Engineer: How does a nanobody grip a largely helical surface where oily aromatic and methionine side chains lie right beside polar groups and exposed backbone? The target is a MarR family transcriptional regulator from Bacillales.

Its sequence is: MNQFEQLLIALKQVHESFVDIIQSNDDSGLTHANMFLLFMIHGQGSIKTTDISKYFDITPGAATAIADKLESLGLIARERDKKDRRVVVISLTDQGKEFLQRKRNKNVKLFEEILKDFTYEEITSVISSLQKITQAIAIYKGSK

The starting nanobody is: EVQLVESGGGLVQAGGSLRLSCVASGIGVLSMLMAWYRQPPGNERDWVASIMGDMTFYADSVKGRFTVSRDNAKNTLYLQMNSLEPEDTATYYCWDVYIDIWGQGTLVTVSS

Here is the predicted structure of the unmutated complex.
């Protein structure tokens, strides 16, 4: 039995199981695009409305629809820029920041329960092994 | 507990360059969503640049001069700063936006 074949099978099964359990426990009703936008706003503090259509390569109408949805949910706020009132700026509300925190915490708690019988050392060993694989792939890609 | 550690700050002449680095302590893993912020003396922290997966974002004041990047082989986030100006003087912070942890900061001083 080829150990590298077994490794590829294991990585694929873990990935598919991870995707499945996260999706099964997602009750937010937000699309991947919605979540990506929320995280982008969070990391930058705020963005211009025009940045949505630019970065996602969508029409201004589609960008407005996403912003309308997120604002109606209380997750973002829109206001005109004080220095240039032609510019509309979007930022997360406190509720939006709490929503992202809750979603992260929910996923962490889910994995704490799934892996509850693992010791700290076992979890650490898994993380270390996955990092070594990631690093080996990155080195290989850089040497080609 | 994971700590972020910035390095590469220092004193540089206007027009010069610096590269900042950010690593996680121990076996910590940098998330796919990282940011650089800076705090000029006596001012609030301001956003500088973000990386979200393969996408990068820059404040208008640094576009074309600064480049954020990630080296997965080294689990390291970088900020390449070129054409530095005295207004770039600040303590620069690495932020893992997803897990919500900040580094201690590295001081960059740009002399005229």
């Amino acid at each position: 039995m080829n150990q590298f074949e077994q490794l590829l099978i294991a990585l694929k099964q873990v990935h598919e199981s991870f995707v499945d359990i996260i999706q099964s426990n997602d009750d937010s009703g937000l699309t991947h695009a919605n979540m990506f936008l929320l995280f982008m706003i969070h990391g930058q503090g705020s963005i211009k409305t025009t940045d949505i259509s630019k970065y996602f390569d969508i029409t201004p109408g589609a960008a407005t629809a996403i912003a309308d949805k997120l604002e109606s949910l209380g997750l973002i706020a829109r206001e005109r820029d004080k220095k240039d009132r032609r510019v509309v700026v979007i930022s997360l509300t406190d509720q939006g920041k709490e929503f992202l925190q809750r979603k992260r915490n929910k996923n962490v708690k889910l994995f704490e329960e799934i892996l509850k019988d693992f010791t700290y050392e076992e979890i650490t060993s898994v993380i270390s092994s996955l990092q070594k694989i990631t690093q080996a792939i990155a080195i290989y890609k850089g040497s080609k | 507990e994971v700590q972020l550690v910035e390095s590469g700050g220092g004193l540089v002449q206007a027009g010069g360059s610096l590269r900042l680095s950010c690593v996680a302590s121990g076996i910590g893993v940098l998330s796919m969503l990282m940011a650089w912020y800076r705090q000029p003396p006596g001012n609030e922290r301001d956003w500088v640049a973000s990386i979200m997966g393969d996408m990068t974002f820059y404040a208008d004041s640094v576009k074309g001069r600064f480049t954020v990047s990630r080296d997965n082989a080294k689990n390291t986030l970088y900020l390449q700063m070129n054409s530095l100006e005295p207004e770039d003087t600040a303590t620069y912070y690495c932020w893992d936006v997803y897990i919500d942890i900040w580094g201690q900061g590295t001081l960059v001083t740009v002399s005229s």

Analyst: It has to cover the nonpolar surface without leaving polar groups buried and unpaired. Numbering runs sequentially along each chain, not by an antibody scheme. At the start, binder L33, M52, M55 and F57 together cover target F36, F39, M40 and Y55. In CDR3, W95 and V97 rest against target H42 and G43, while Y98 lies against target F39 and R104. All the structures and effects we discuss are predictions from a model, untested by experiment.

Engineer: What does I99L, in the binder's CDR3, do?

Analyst: Predicted affinity is lower. I99 makes a backbone hydrogen bond to target R104, whereas leucine only grazes that residue, and binder I27 loses its packing against target T124 and I127. Moving the side chain's branch point may alter how the loop sits. The starting design remains the incumbent, our best so far.

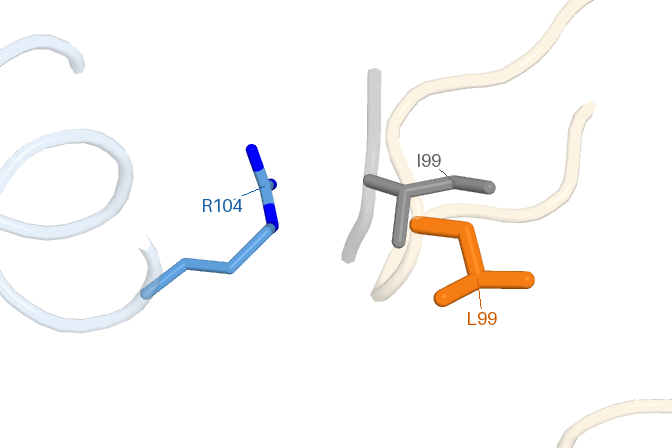
Binder mutation I99L, with the old side chain in gray, the new one in orange and target R104 in blue. The close-ups each come from a single predicted structure, whose polar contacts are dashed; the description keeps to bonds found in a majority of the models.

Engineer: And G28D, in CDR1?

Analyst: It is expected to hurt. Glycine's light touch on target Q131 becomes a backbone hydrogen bond, and binder D54 gains a salt bridge to target K141. But binder I27 again comes away from target T124 and I127, so the new polar contacts may not repay the lost nonpolar burial.

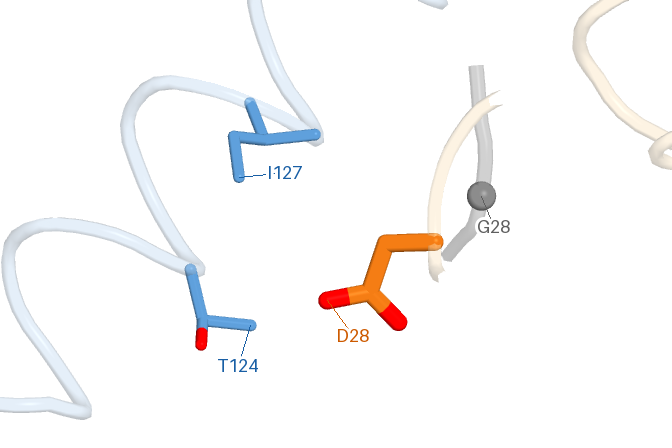
Binder G28D, shown with target T124 and I127.

Engineer: What about L33I in CDR1 together with W95F in CDR3?

Analyst: The pair is predicted to stabilize the complex, and this variant becomes the incumbent. Isoleucine keeps leucine's contact with target F39. Phenylalanine stays against target H42 but gives up G43, and binder D100 gains a hydrogen bond to H42. The smaller ring may let the loop settle better, though neither mutation can be credited alone.

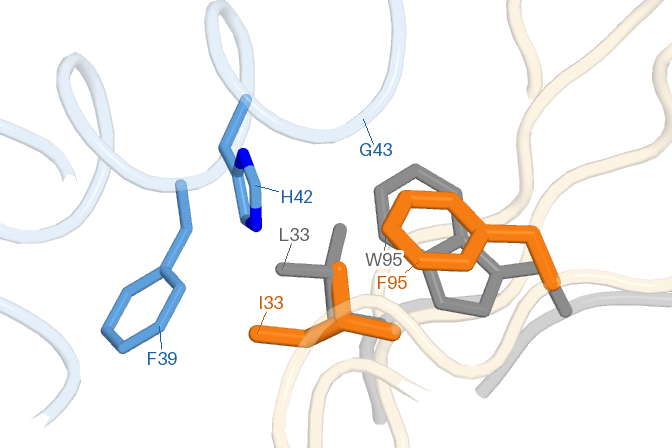
Binder L33I and W95F with target F39, H42 and G43.

Engineer: With those carried forward, how does V97M in CDR3 fare?

Analyst: Predicted affinity is much lower. V97 nestles against target F39, H42 and G43, and with methionine there is no reliably modelled binding arrangement. A plausible reading is that this spot fits a short, branched side chain and has no room for a longer one.

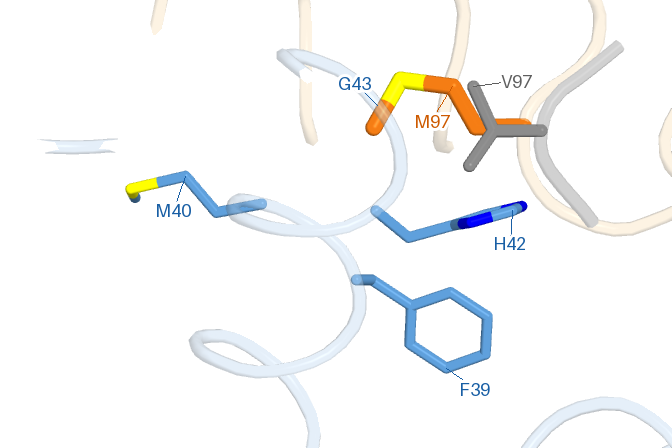
Binder V97M with target F39, M40, H42 and G43.

Engineer: Suppose M52F in CDR2 comes with the reversal F95W.

Analyst: That is predicted to be very harmful. M52 spans target F36, F39 and M40, but the stiffer phenylalanine misses F39. Tryptophan regains target G43 and binder F57 picks up target Q44, while the hydrogen bond from binder D100 to target H42 disappears. Either mutation could be responsible.

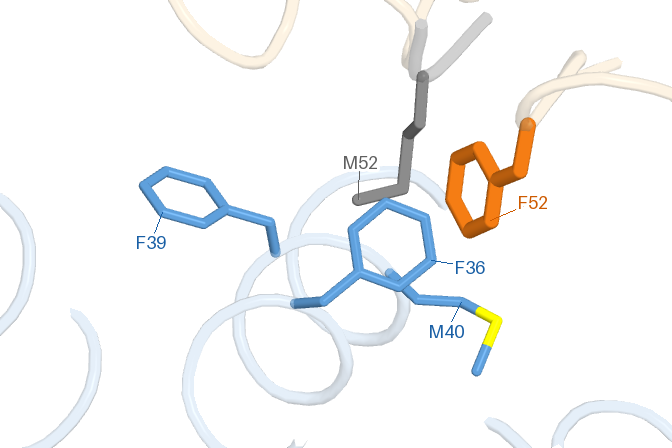
Binder M52F beside target F36, F39 and M40.

Engineer: What happens with V97L and I99Y, both in CDR3?

Analyst: They are predicted to destabilize the complex severely. In the incumbent, V97 fits against target F39, H42 and G43, and I99 now only brushes target R104. The variant cannot be placed with confidence, so its contacts are unknown. Crowding at binder position 97 would fit, but the bulky tyrosine may contribute.

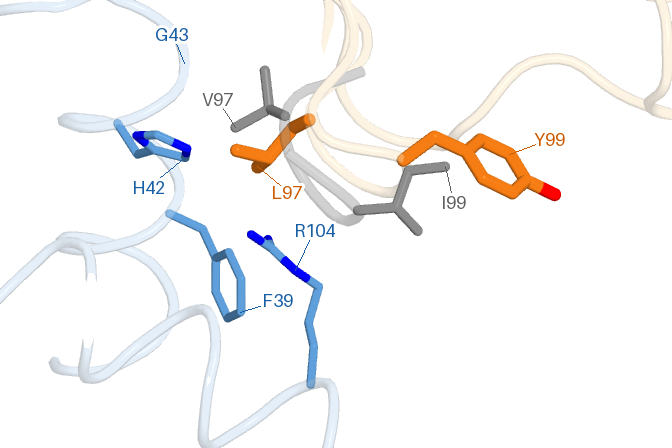
Binder V97L and I99Y with target F39, H42, G43 and R104.

Engineer: How about replacing the CDR2 methionines, with M52L and M55K?

Analyst: Predicted affinity is about the same, and the incumbent stays. L52 keeps no consistent hold on target F36, F39 or M40, and K55 trades methionine's packing on target F36 for a faint touch on target Y55. The contacts don't explain why those losses cost so little.

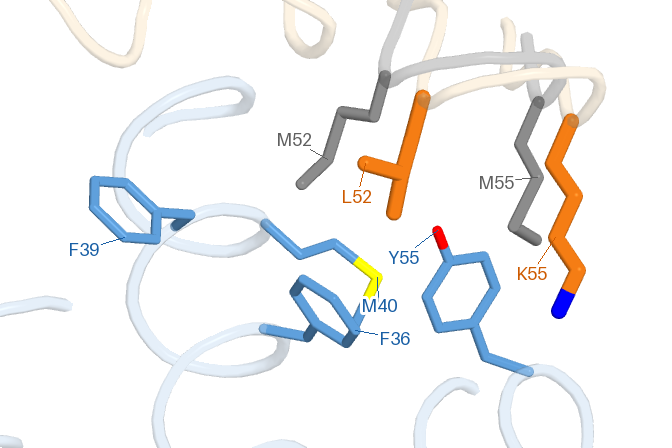
Binder M52L and M55K with target F36, F39, M40 and Y55.

Engineer: And F57M, in the same loop?

Analyst: It is predicted to be harmless but brings no gain, so it isn't kept. Methionine lies against target M40 and Y55 just as phenylalanine does, which suggests that nonpolar bulk serves here with or without a ring.

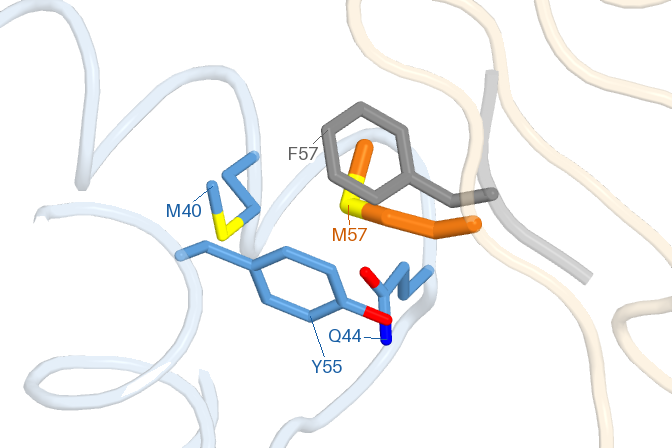
Binder F57M with target M40, Q44 and Y55.

Engineer: What comes of A35K in CDR1 plus Y98R in CDR3?

Analyst: They are expected to hurt badly, and no dependable pose emerges. A35 sits at the edge of contact with target G43, while Y98 lies against target F39 and R104 and makes a backbone hydrogen bond to R104. Lysine may be too long for alanine's space, and arginine may repel R104, but the effects can't be separated.

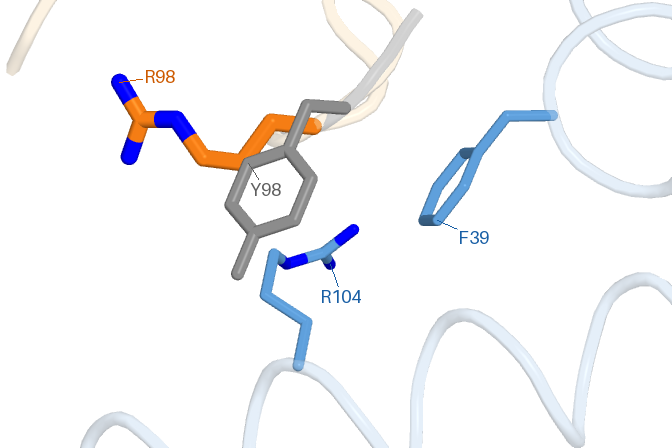
Binder Y98R, laid onto the incumbent's pose, with target F39 and R104.

Engineer: What does Y98W do on its own?

Analyst: Predicted affinity is lower. Tryptophan still meets target F39 and R104, but the backbone hydrogen bond is gone, perhaps because the larger ring displaces the loop. Elsewhere, binder N72 gains a backbone hydrogen bond to target Q135, and binder K63 approaches the like charge of target K54.

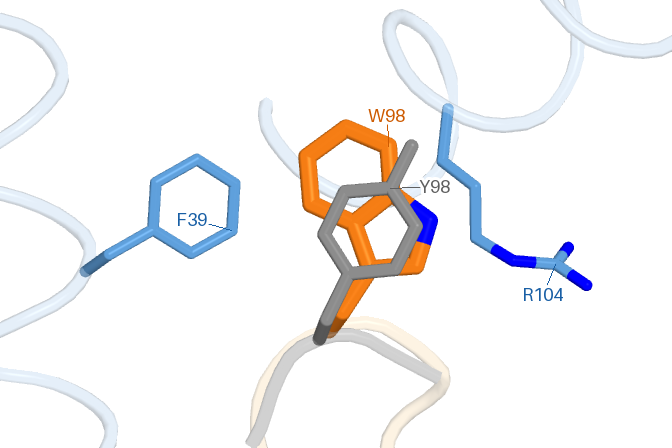
Binder Y98W beside target F39 and R104.

Engineer: And if Y98W is paired with D100Q, also in CDR3?

Analyst: Then predicted affinity is far below the incumbent's, with no trustworthy structure for the complex. In the incumbent, D100 hydrogen-bonds to target H42 and, in this comparison, Q101. Since Y98W alone costs less, removing the aspartate seems to add damage, at least alongside tryptophan. Its short, charged side chain may suit those polar partners better.

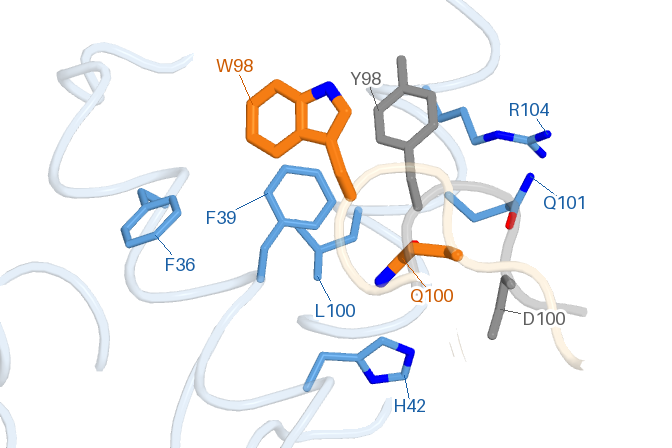
Binder D100Q and Y98W with target F36, F39, H42, L100, Q101 and R104.

Engineer: What about I99Q, in CDR3?

Analyst: Predicted affinity is higher, so I99Q joins L33I and W95F in the incumbent. Glutamine, like isoleucine, only skims target R104, so the contacts don't account for the gain. A polar side chain may simply suit a position with so little target surface to cover.

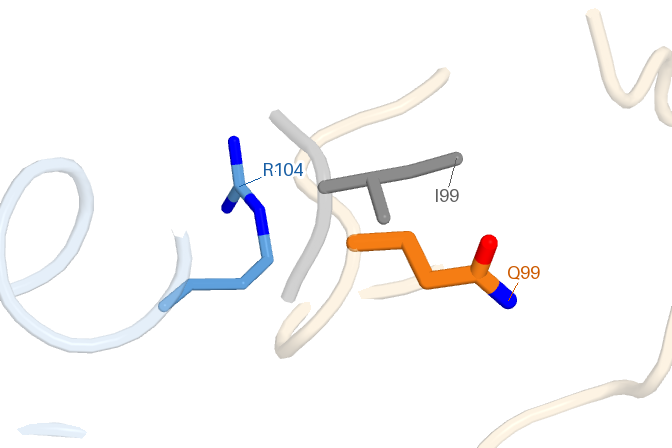
Binder I99Q beside target R104.

Engineer: From there, how do I27S in CDR1 and V97H in CDR3 fare?

Analyst: They are predicted to be strongly destabilizing, and the variant has no credible placement. Serine removes the nonpolar bulk that rests on target T124, and histidine puts a polar ring where valine meets target F39, H42 and G43. The result agrees with a tight fit around binder V97, without isolating it.

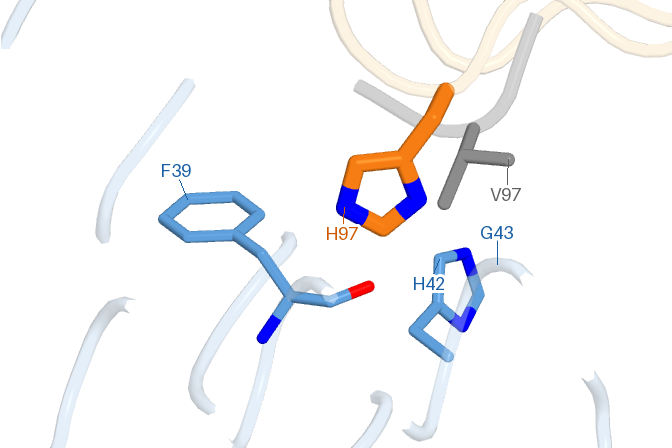
Binder V97H with target F39, H42 and G43.

Engineer: What of I33Y in CDR1 with S50K in CDR2?

Analyst: That variant is expected to hurt greatly. I33 contacts target F39, and S50 just reaches target G43 and Q44. Both replacements are larger and may overfill the interface, but the modelled complex is too uncertain to show their contacts.

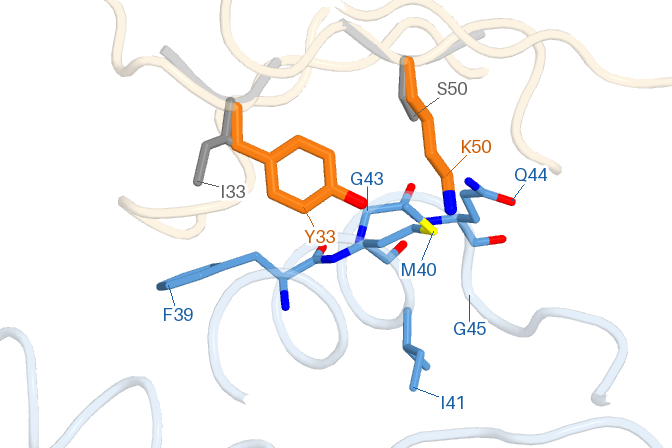
Binder I33Y and S50K, laid onto the incumbent's pose, with target F39, M40, I41, G43, Q44 and G45.

Engineer: And M52F combined with D100N?

Analyst: Predicted affinity is much lower, and the binder shifts on the target. F52 keeps target F36 but loses F39 and M40. N100 only brushes target H42 and Q101, without aspartate's hydrogen bond to H42. Weakening a nonpolar and a polar anchor together may be what lets the binder move.

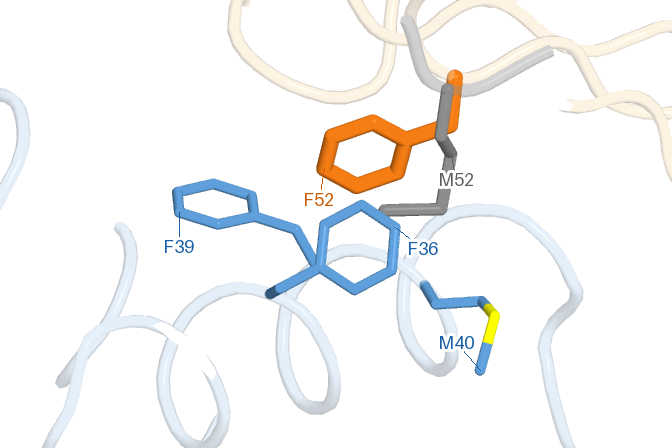
Binder M52F with target F36, F39 and M40.

Engineer: What if M52F comes with Y98L instead?

Analyst: This pair is predicted to be harmful. F52 holds target F36 and M40 but misses F39. L98 keeps target F39 but loses both the packing and the backbone hydrogen bond with target R104. Each position covers less of the target, so both may share the cost.

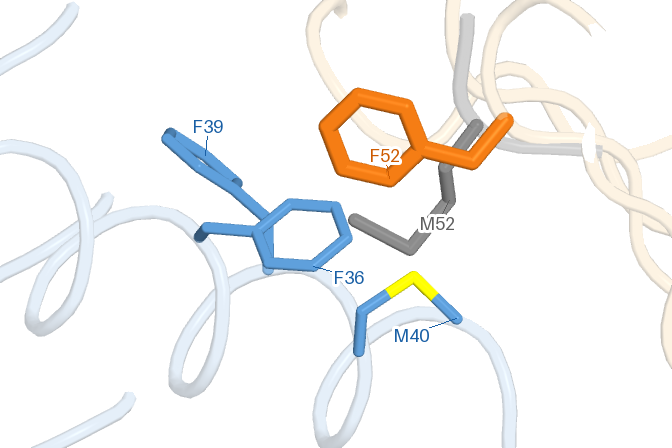
Binder M52F, shown against target F36, F39 and M40.

Engineer: How does Y98F fare, which removes only the hydroxyl?

Analyst: It is predicted to destabilize the complex. The ring stays on target F39, but the packing and backbone hydrogen bond with target R104 vanish. With no other mutation present, this suggests that tyrosine's polar tip helps hold the residue against R104.

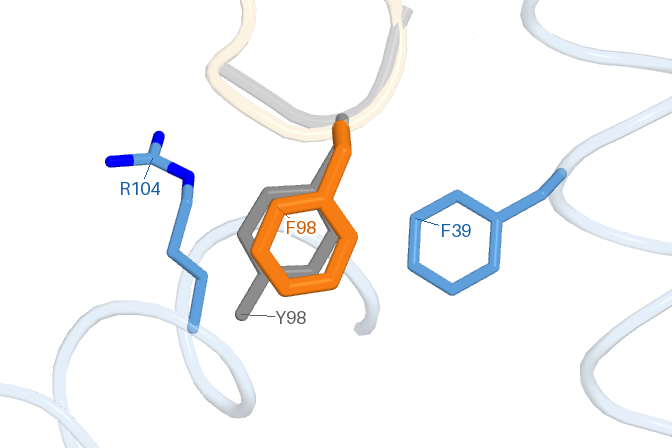
Binder Y98F beside target F39 and R104.

Engineer: And I27T in CDR1 with M52V in CDR2?

Analyst: They are expected to hurt. T27 exchanges isoleucine's packing on target T124 for a backbone hydrogen bond to target Q131. The shorter V52 reaches target F36 but no longer F39 or M40. Lost nonpolar contact is a likely cause, though it can't be assigned to either position.

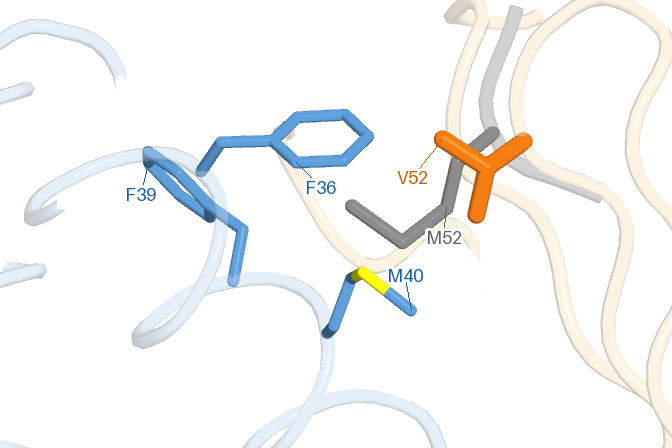
Binder M52V with target F36, F39 and M40.

Engineer: Which design comes out best overall?

Analyst: The one carrying L33I, W95F and I99Q. Its predicted affinity is far higher than the starting design's, and its interface is modelled with confidence.

Its sequence is: EVQLVESGGGLVQAGGSLRLSCVASGIGVLSMIMAWYRQPPGNERDWVASIMGDMTFYADSVKGRFTVSRDNAKNTLYLQMNSLEPEDTATYYCFDVYQDIWGQGTLVTVSS

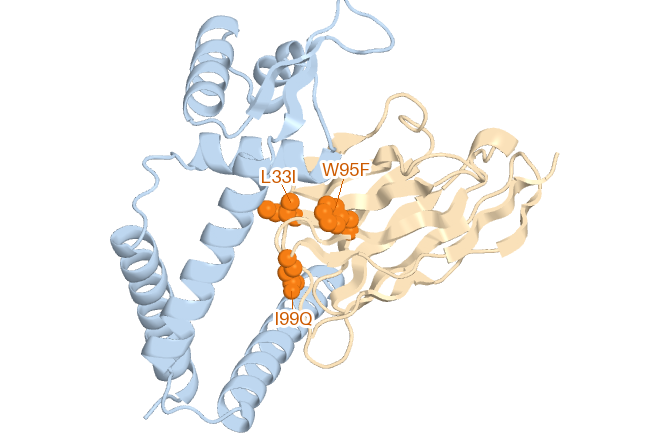
The whole final complex, with the target in pale blue, the binder in pale orange and side chains that differ from the start as orange spheres.

Engineer: So what does this target want from a binder?

Analyst: The predictions favor a closely fitted nonpolar center over target F39, H42 and G43. That means compact valine at binder position 97, with I33 and F95 supported as a pair. At binder position 98 they favor tyrosine, which links target F39 to R104. Polar side chains suit the next positions: glutamine at 99, and aspartate at 100 to hydrogen-bond with target H42.

Around that center, binder M52, M55 and F57 cover the patch formed by target F36, M40 and Y55. There is some latitude here, since F57M and the M52L and M55K pair are predicted to be harmless. In the framework, Y37 hydrogen-bonds to the backbone of target G43 and G45, W47 rests on target Q44 and A73 on target Q135, though no variant probes them. Binder I27 lies against target T124, while G28 and V29 engage target Q131.

The predictions argue against enlarging binder V97 or replacing Y98. They also disfavor every variant with phenylalanine at binder position 52, lysine at 35 or 50, a small polar residue at 27 or an amide at 100, although those mutations appear only alongside others. An added hydrogen bond or salt bridge is no assurance of higher predicted affinity when existing packing is lost with it.